# Editing a minibinder against a MarR-type helix-turn-helix protein

The surface covered by this binder consisted of target helices, a short loop and neighbouring strands, with nonpolar side chains and exposed backbone lying among charged residues. The target was an HTH marR-type domain-containing protein from Thermomonosporaceae, possibly a single domain of it.

Target sequence: MPGPERAEMVEELRSALQRSTMFTVLLHHATAAKAGLNVTDAQCINALSLDGPQTPGRLAQLMGITTGGAITAVIDRLEKAGYVRRSPDPDDRRRVIIEVVPEALARFGAYFEPIGHSFAEIVGGYDDERLGFLLDWLRDNNARMPGVIEEVRRLP

Starting minibinder, 79 residues: GKEFKKEFKKQKKEFEKLLKEADKKGLRKNKKVRKVISQIRFLENYAIQYLKRKGKGYSEEDIFKFLNKKLDELKKLLK

Backbone model:
């Protein structure tokens, strides 16, 4: 069993993931700037895009620690900018649901066409077996990440 | 609702057909085509999340309307 070659491959993978994360942060800053938004507000749109309409409390939870203090301030800015709207929760009229305005979501989504194109070129060269492995790995990693984030928050 | 789910499934099939057409015509690299594809993908993903939440929100009709609008735009760009 070639332990040194495996160890080198794992180290290279760790480094590649770290660099990929750095680029993802830079990408989100670039798209937020194009939309005229700070990163926190753009992240709220991303959360709604990924998970659909949410209560403010769930949005705050999904976004983790926000420096703006209250999720309400983020929602107010986005509503004023035309990106989101408040609607009564049909199951509980005391609660509101935050949802994106579809026209604004389409305009926001246009700023992601370069990464969408790049993704399509990369995966276009993969067969189904490699795609399945990549998808499984991402699902596994995404399932673990909330726990990892919480563990970091508990560090001294 | 049930009608939104049926229409969304129909719209997804139309998008897949248009993507294949764009590939055949060599238009997947065209900047206007790329922009509209990205817009459709964002709207589709949001619509999927509505279906998973059983339509908890009031954007259902708007999502459907804008998806159709963007599919029509893509169709025009491919002609």
């Amino acid at each position: 069993m070639p332990g040194p070659e495996r160890a080198e491959m794992v180290e290279e993978l760790r480094s590649a993931l770290q660099r990929s994360t750095m680029f993802t942060v830079l990408l989100h800053h670039a798209t937020a700037a194009k939309a005229g938004l700070n990163v926190t507000d753009a992240q709220c749109i991303n959360a709604l895009s990924l998970d659909g309409p949410q209560t403010p409390g769930r949005l705050a939870q999904l976004m983790g620690i926000t420096t703006g203090g209250a999720i309400t301030a983020v929602i107010d800015r986005l509503e004023k900018a035309g990106y989101v709207r408040r609607s009564p929760d049909p199951d509980d009229r005391r609660r509101v649901i935050i949802e994106v305005v579809p026209e604004a979501l389409a305009r926001f989504g246009a700023y992601f066409e370069p990464i969408g194109h790049s993704f399509a070129e990369i995966v276009g060269g993969y067969d189904d077996e490699r795609l399945g492995f990549l998808l499984d790995w991402l699902r596994d990693n995404n399932a673990r990440m909330p726990g990892v984030i919480e563990e970091v928050r508990r560090l001294p | 609702g049930k009608e939104f789910k049926k229409e969304f499934k129909k719209q997804k099939k139309e998008f897949e057909k248009l993507l294949k057409e764009a590939d055949k015509k060599g238009l997947r690299k065209n900047k206007k085509v790329r922009k509209v594809i990205s817009q459709i993908r964002f709207l589709e993903n949001y619509a999927i999340q509505y279906l998973k939440r059983k339509g908890k929100g009031y954007s259902e009709e708007d999502i459907f309307k804008f998806l159709n609008k963007k599919l029509d735009e893509l169709k025009k760009l491919l002609k």

Every structure and binding effect described here was computed rather than measured.

The binder laid its second helix across the site, with F42, L43 and Y46 in the middle. The following loop and third helix reached target E99, P102 and E103. Each trial edited the best design so far, called the reference, and was compared with it.

## Trial 1: Q39F/F42Q/K56R/S59Y

The short version for Q39F/F42Q/K56R/S59Y: much worse predicted binding. In the reference, binder F42 lay against target L105, F108, G109 and F112. Binder Q39 hydrogen-bonded to the target's A106 backbone, K56 paired with its D91, and S59 bonded to its R85 and E99. The variant could not be placed reliably. Putting polar glutamine on a nonpolar patch was a plausible cost, but no edit was isolated.

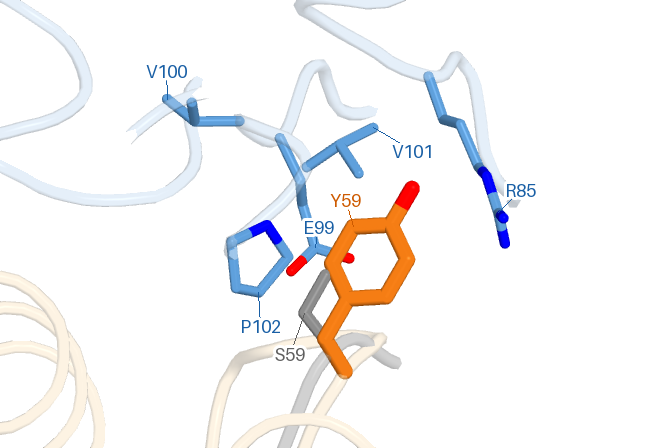
S59Y beside target R85, E99 and P102, with the old side chain gray, the new one orange and target residues blue. Dashes in these pictures mark polar contacts in a single prediction; a bond that most other predictions lack is treated as absent in the text.

## Trial 2: D62I

The D62I variant's predicted affinity decreased. On the binder's third helix, D62 had touched target P102 and formed a salt bridge with target R85. Isoleucine kept only the proline contact, suggesting that the carboxylate was useful. Binder S38 also lost a hydrogen bond to the target's E113 backbone.

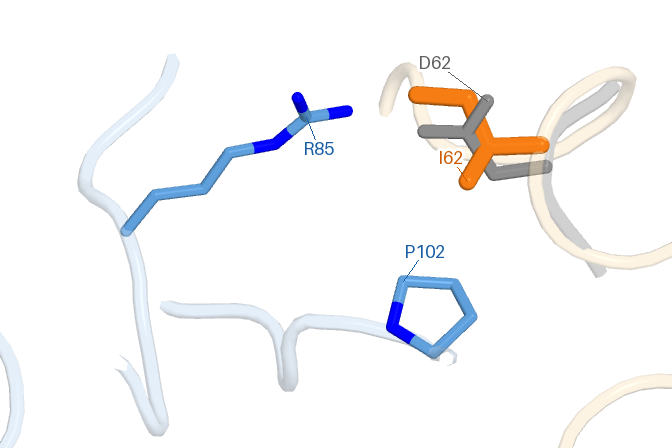
D62I with target R85 and P102.

## Trial 3: Q49K

Basically, Q49K pushed modelled binding downward. On the second helix, lysine preserved glutamine's hydrogen bond to the target's L50 backbone and its contact with D51, but stopped packing against target L50 and G52. No salt bridge to D51 appeared, so the new charge apparently did not repay the lost fit.

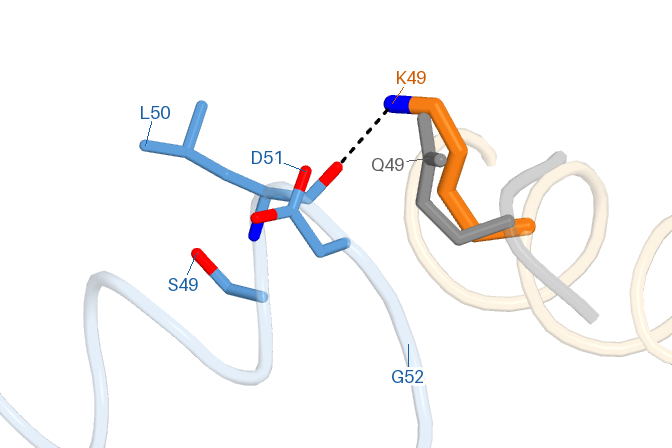
Q49K with target L50, D51 and G52.

## Trial 4: N45D/Y46R/Y50W/D62Y

With N45D/Y46R/Y50W/D62Y introduced, computed affinity fell sharply, and no dependable binding arrangement emerged. Binder Y46 had nestled among target L48, G52, P53, V100 and L105, hydrogen-bonding to the V100 backbone. Arginine seemed ill suited to that largely nonpolar setting. However, the other edits replaced the partners of target S49, E99 and R85, so the blame could not be assigned.

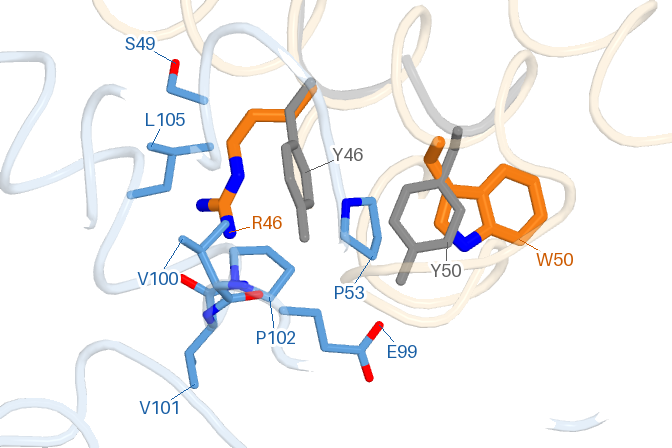
Y46R/Y50W laid onto the reference pose, near target P53, E99, V100 and L105.

## Trial 5: N45Q

One edit was made, N45Q, and the predicted outcome was an improvement. On the second helix, asparagine had only hydrogen-bonded to the backbone of target S49. Glutamine kept that bond, added one to the serine side chain and rested against target S49 and L50. Its extra methylene probably supplied the reach. Although binder Y50 lost its hydrogen bond to target E99, this variant became the reference.

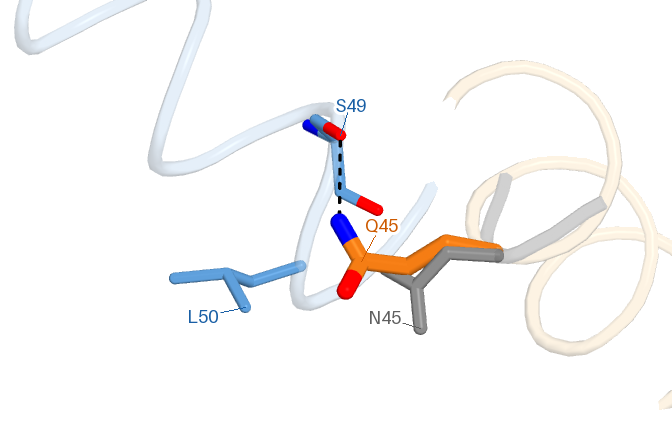
N45Q with target S49 and L50.

## Trial 6: R53M

The R53M variant was predicted to bind about as well as the reference. Late in the second helix, methionine leaned on target P53 as arginine had, suggesting that this contact needed no positive charge. The edit was not carried forward.

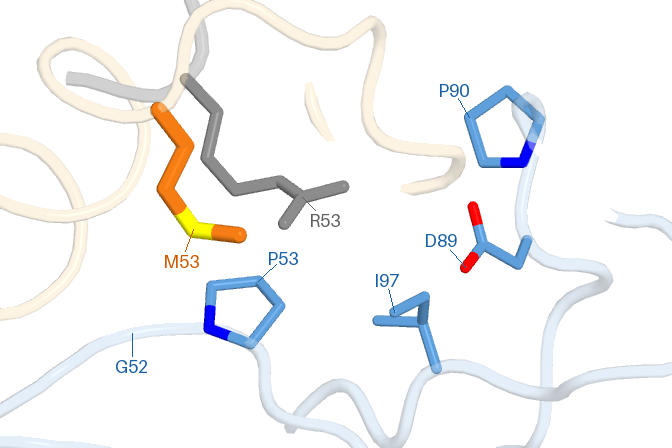
R53M with target P53, P90 and I97.

## Trial 7: L43M

In short, L43M gave much worse predicted binding. Leucine had fitted against target P102 and A106, whereas methionine only grazed target L105 and A106. Neighbouring binder F42 also lost its contact with L105. Both side chains are hydrophobic, so leucine's branched shape was probably what mattered.

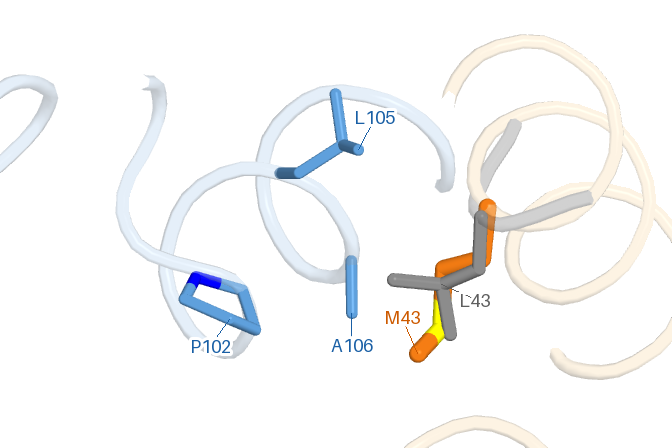
L43M with target P102, L105 and A106.

## Trial 8: R34K

The R34K variant's computed affinity decreased greatly. Early in the second helix, both side chains touched target E113 and H117 and formed a salt bridge with E113. Arginine's flat guanidinium group offers more ways to hydrogen-bond than lysine's amine, but the contacts did not explain the drop.

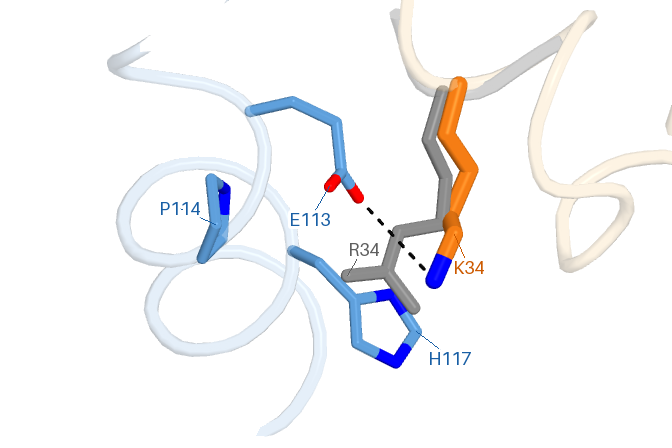
R34K with target E113, P114 and H117.

## Trial 9: R28V

Essentially, R28V left modelled binding where it was. Either residue in this binder loop merely brushed target H117, which may explain the tolerance. Binder Q45 lost its bond to the target's S49 backbone without evident cost. The reference kept R28.

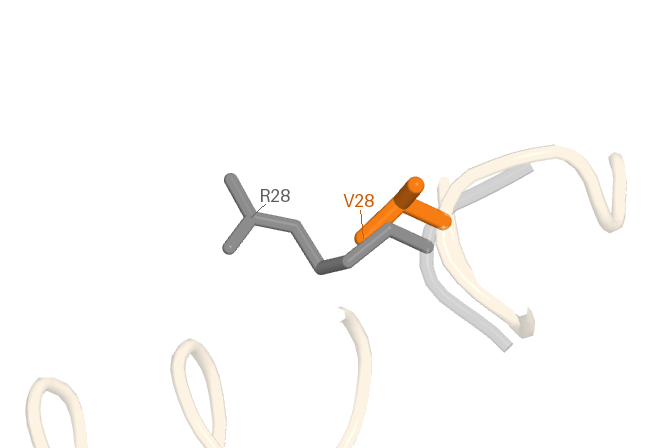
R28V, with no target residue close enough to draw.

## Trial 10: K35N

With K35N introduced, predicted affinity fell. Lysine had extended from the second helix to lie on target A110, while the shorter asparagine scarcely reached target A110 and E113. Binder Q39 also lost its hydrogen bond to the target's A106 backbone. Lysine's length, or its charge near a glutamate, may have mattered.

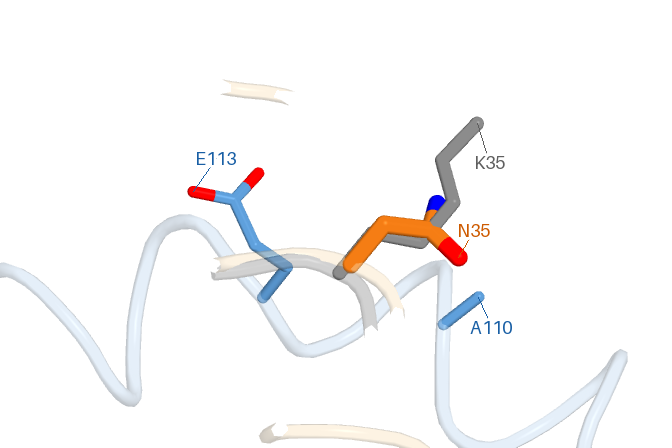
K35N with target A110 and E113.

## Trial 11: F66T

The binder received F66T, and the computed outcome was better binding. On the third helix, phenylalanine had touched target P102, E103 and A106, and threonine kept the first two. Binder Q49 also lost contact with target G52. A small polar residue may have suited the neighbouring glutamate, though the contacts alone did not account for the gain. F66T joined N45Q in the reference.

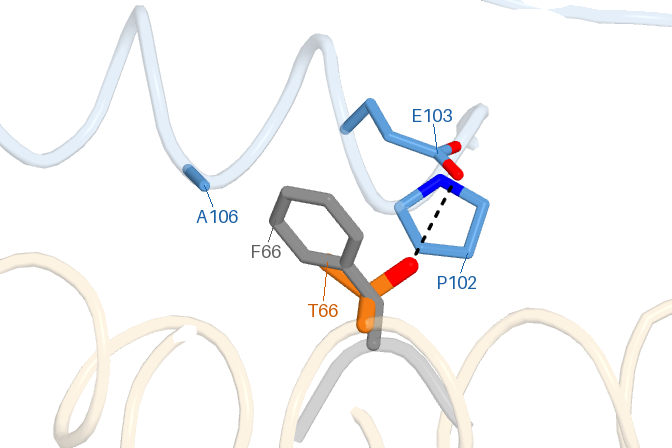
F66T with target P102, E103 and A106.

## Trial 12: Q39S/R41G/R53W/K70Y

Against this target, Q39S/R41G/R53W/K70Y was a better predicted binder than the reference. On the third helix, K70 had hardly reached target A106, whereas tyrosine packed against target E103 and A106 and hydrogen-bonded to E103. Binder S39 retained glutamine's packing and backbone bond at A106 but gave up target A110.

Binder W53 stayed on target P53, trading a backbone hydrogen bond for nonpolar contact with target I97. Binder position 41 had no lasting contact before or after. The two aromatic side chains offered a plausible explanation, but neither was tested alone. All four edits were carried forward.

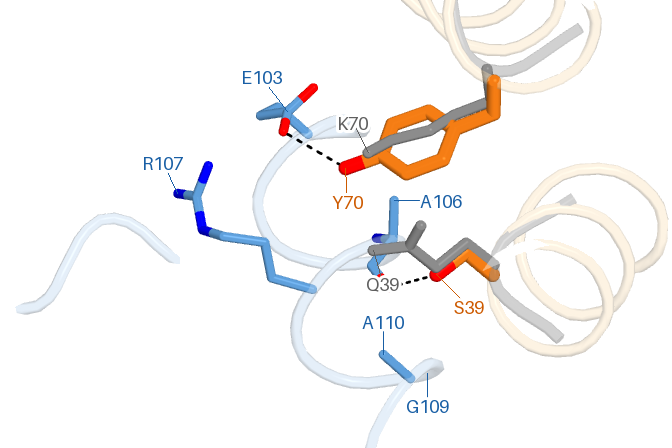
Q39S/K70Y with target E103, A106 and A110.

## Trial 13: K35Y

The short version for K35Y: worse predicted binding. Lysine now lay against target E113, and tyrosine did too. Contacts elsewhere were gained, so the decline had no clear structural explanation. Both asparagine and tyrosine had removed a positive charge near E113, a possible common cause.

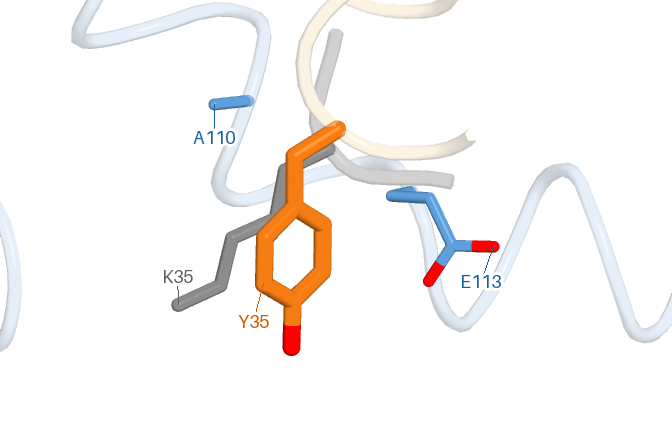
K35Y with target A110 and E113.

## Trial 14: G55V

The G55V variant's modelled affinity decreased. Neither residue, in the loop after the second helix, made a persistent target contact, but binder Y50 lost its bond to target E99. Glycine allows backbone angles that valine resists, so the effect may have come through loop shape.

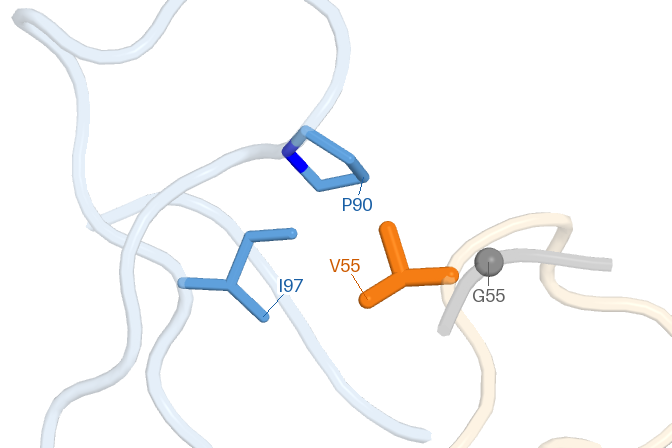
G55V with target P90 and I97.

## Trial 15: I63Y

Basically, I63Y drove predicted binding far downward. Isoleucine on the third helix had sat against target P102, which tyrosine only skimmed. The bond from binder Y50 to target E99 also disappeared. The long, polar-tipped ring probably fitted this spot poorly.

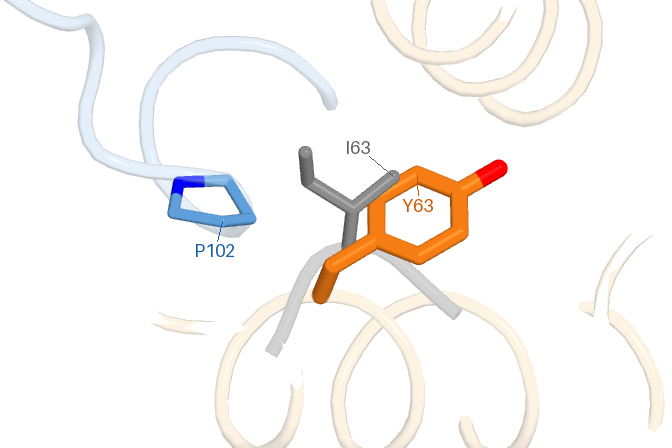
I63Y with target P102.

## Trial 16: E44I/Y50L/I63F/Y70K

With E44I/Y50L/I63F/Y70K in place, computed affinity fell. Binder L50 still touched target P53 but lacked the hydroxyl that had bonded to target E99. Binder K70 touched target A106 but lost tyrosine's packing and hydrogen bond with E103. Binder F63 remained on target P102, and binder position 44 stayed without a stable contact. The lost tyrosine interactions were plausible causes, though the four effects could not be separated.

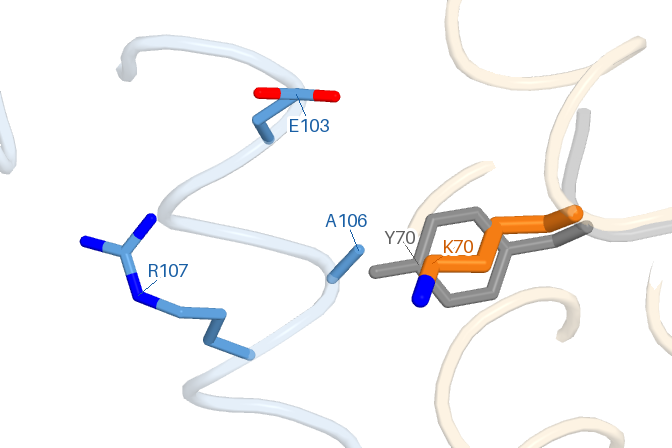
Y70K with target E103, A106 and R107.

## Trial 17: L43F

The edit was L43F, and the predicted outcome was a steep decline. Phenylalanine kept leucine's contact with target P102 but lost A106. New contacts elsewhere, including a hydrogen bond from binder R34 to target H117, did not compensate. As with methionine, hydrophobicity without leucine's shape appeared insufficient.

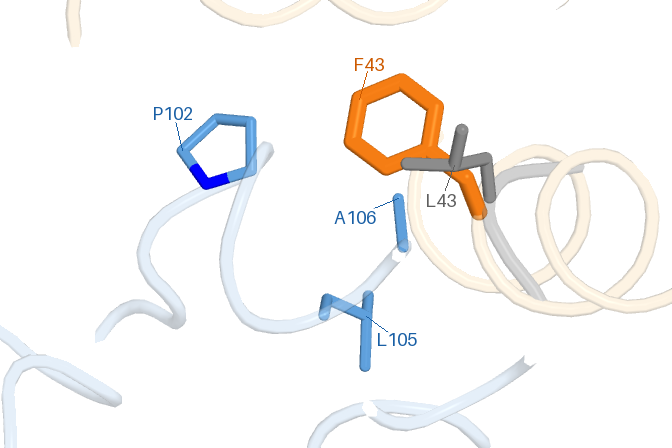
L43F with target P102, L105 and A106.

## Trial 18: I63L

The I63L variant was, by prediction, about as good a binder as the reference. Leucine rested on target P102 as isoleucine had, suggesting that either compact aliphatic side chain could serve. The reference kept I63.

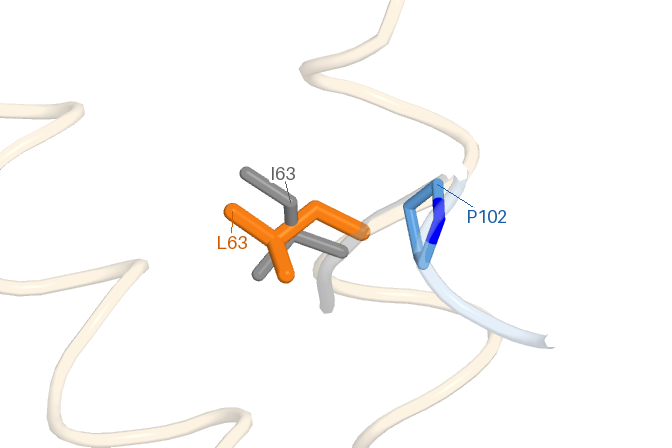
I63L with target P102.

## The resulting design

The best design came from trial 12 and carried Q39S/R41G/N45Q/R53W/F66T/K70Y. Its predicted binding was far better than that of the starting design, and its interface was modelled with confidence.

Final sequence: GKEFKKEFKKQKKEFEKLLKEADKKGLRKNKKVRKVISSIGFLEQYAIQYLKWKGKGYSEEDIFKTLNKYLDELKKLLK

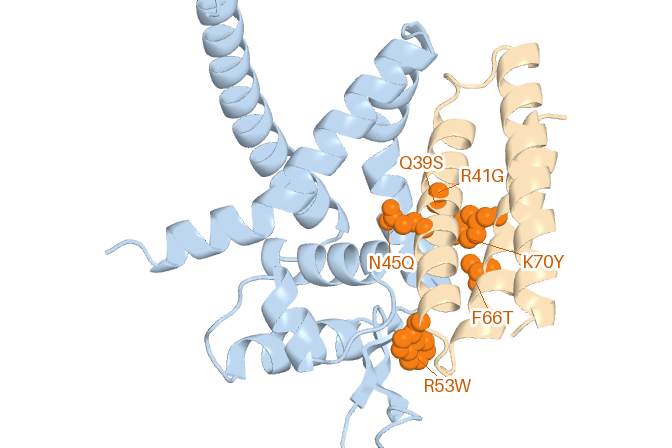
The whole final complex, with the target pale blue, the binder pale orange and side chains that differ from the start as orange spheres.

## What this target wanted from a binder

The predictions favored a nonpolar centre on the binder's second helix: F42 against target L105, F108 and F112, L43 against target P102 and A106, and Y46 reaching the target's V100 backbone. Leucine 43 had direct support from single edits, while the two aromatics were changed only in groups. On the third helix, isoleucine or leucine at 63 suited target P102.

Around that centre, the predictions favored binder arginine at 34, lysine at 35, glutamines at 45 and 49, glycine at 55, aspartate at 62 and threonine at 66. Serine at 39, tryptophan at 53 and hydrogen-bonding tyrosines at 50 and 70 had support only from their contacts and from combined edits.

The predictions argued against methionine or phenylalanine at binder position 43, tyrosine at 63, valine at 55, lysine at 49 and removing the charge at 35 or 62. Chemical similarity was no guarantee: L43M and R34K looked conservative, yet both sharply reduced predicted binding.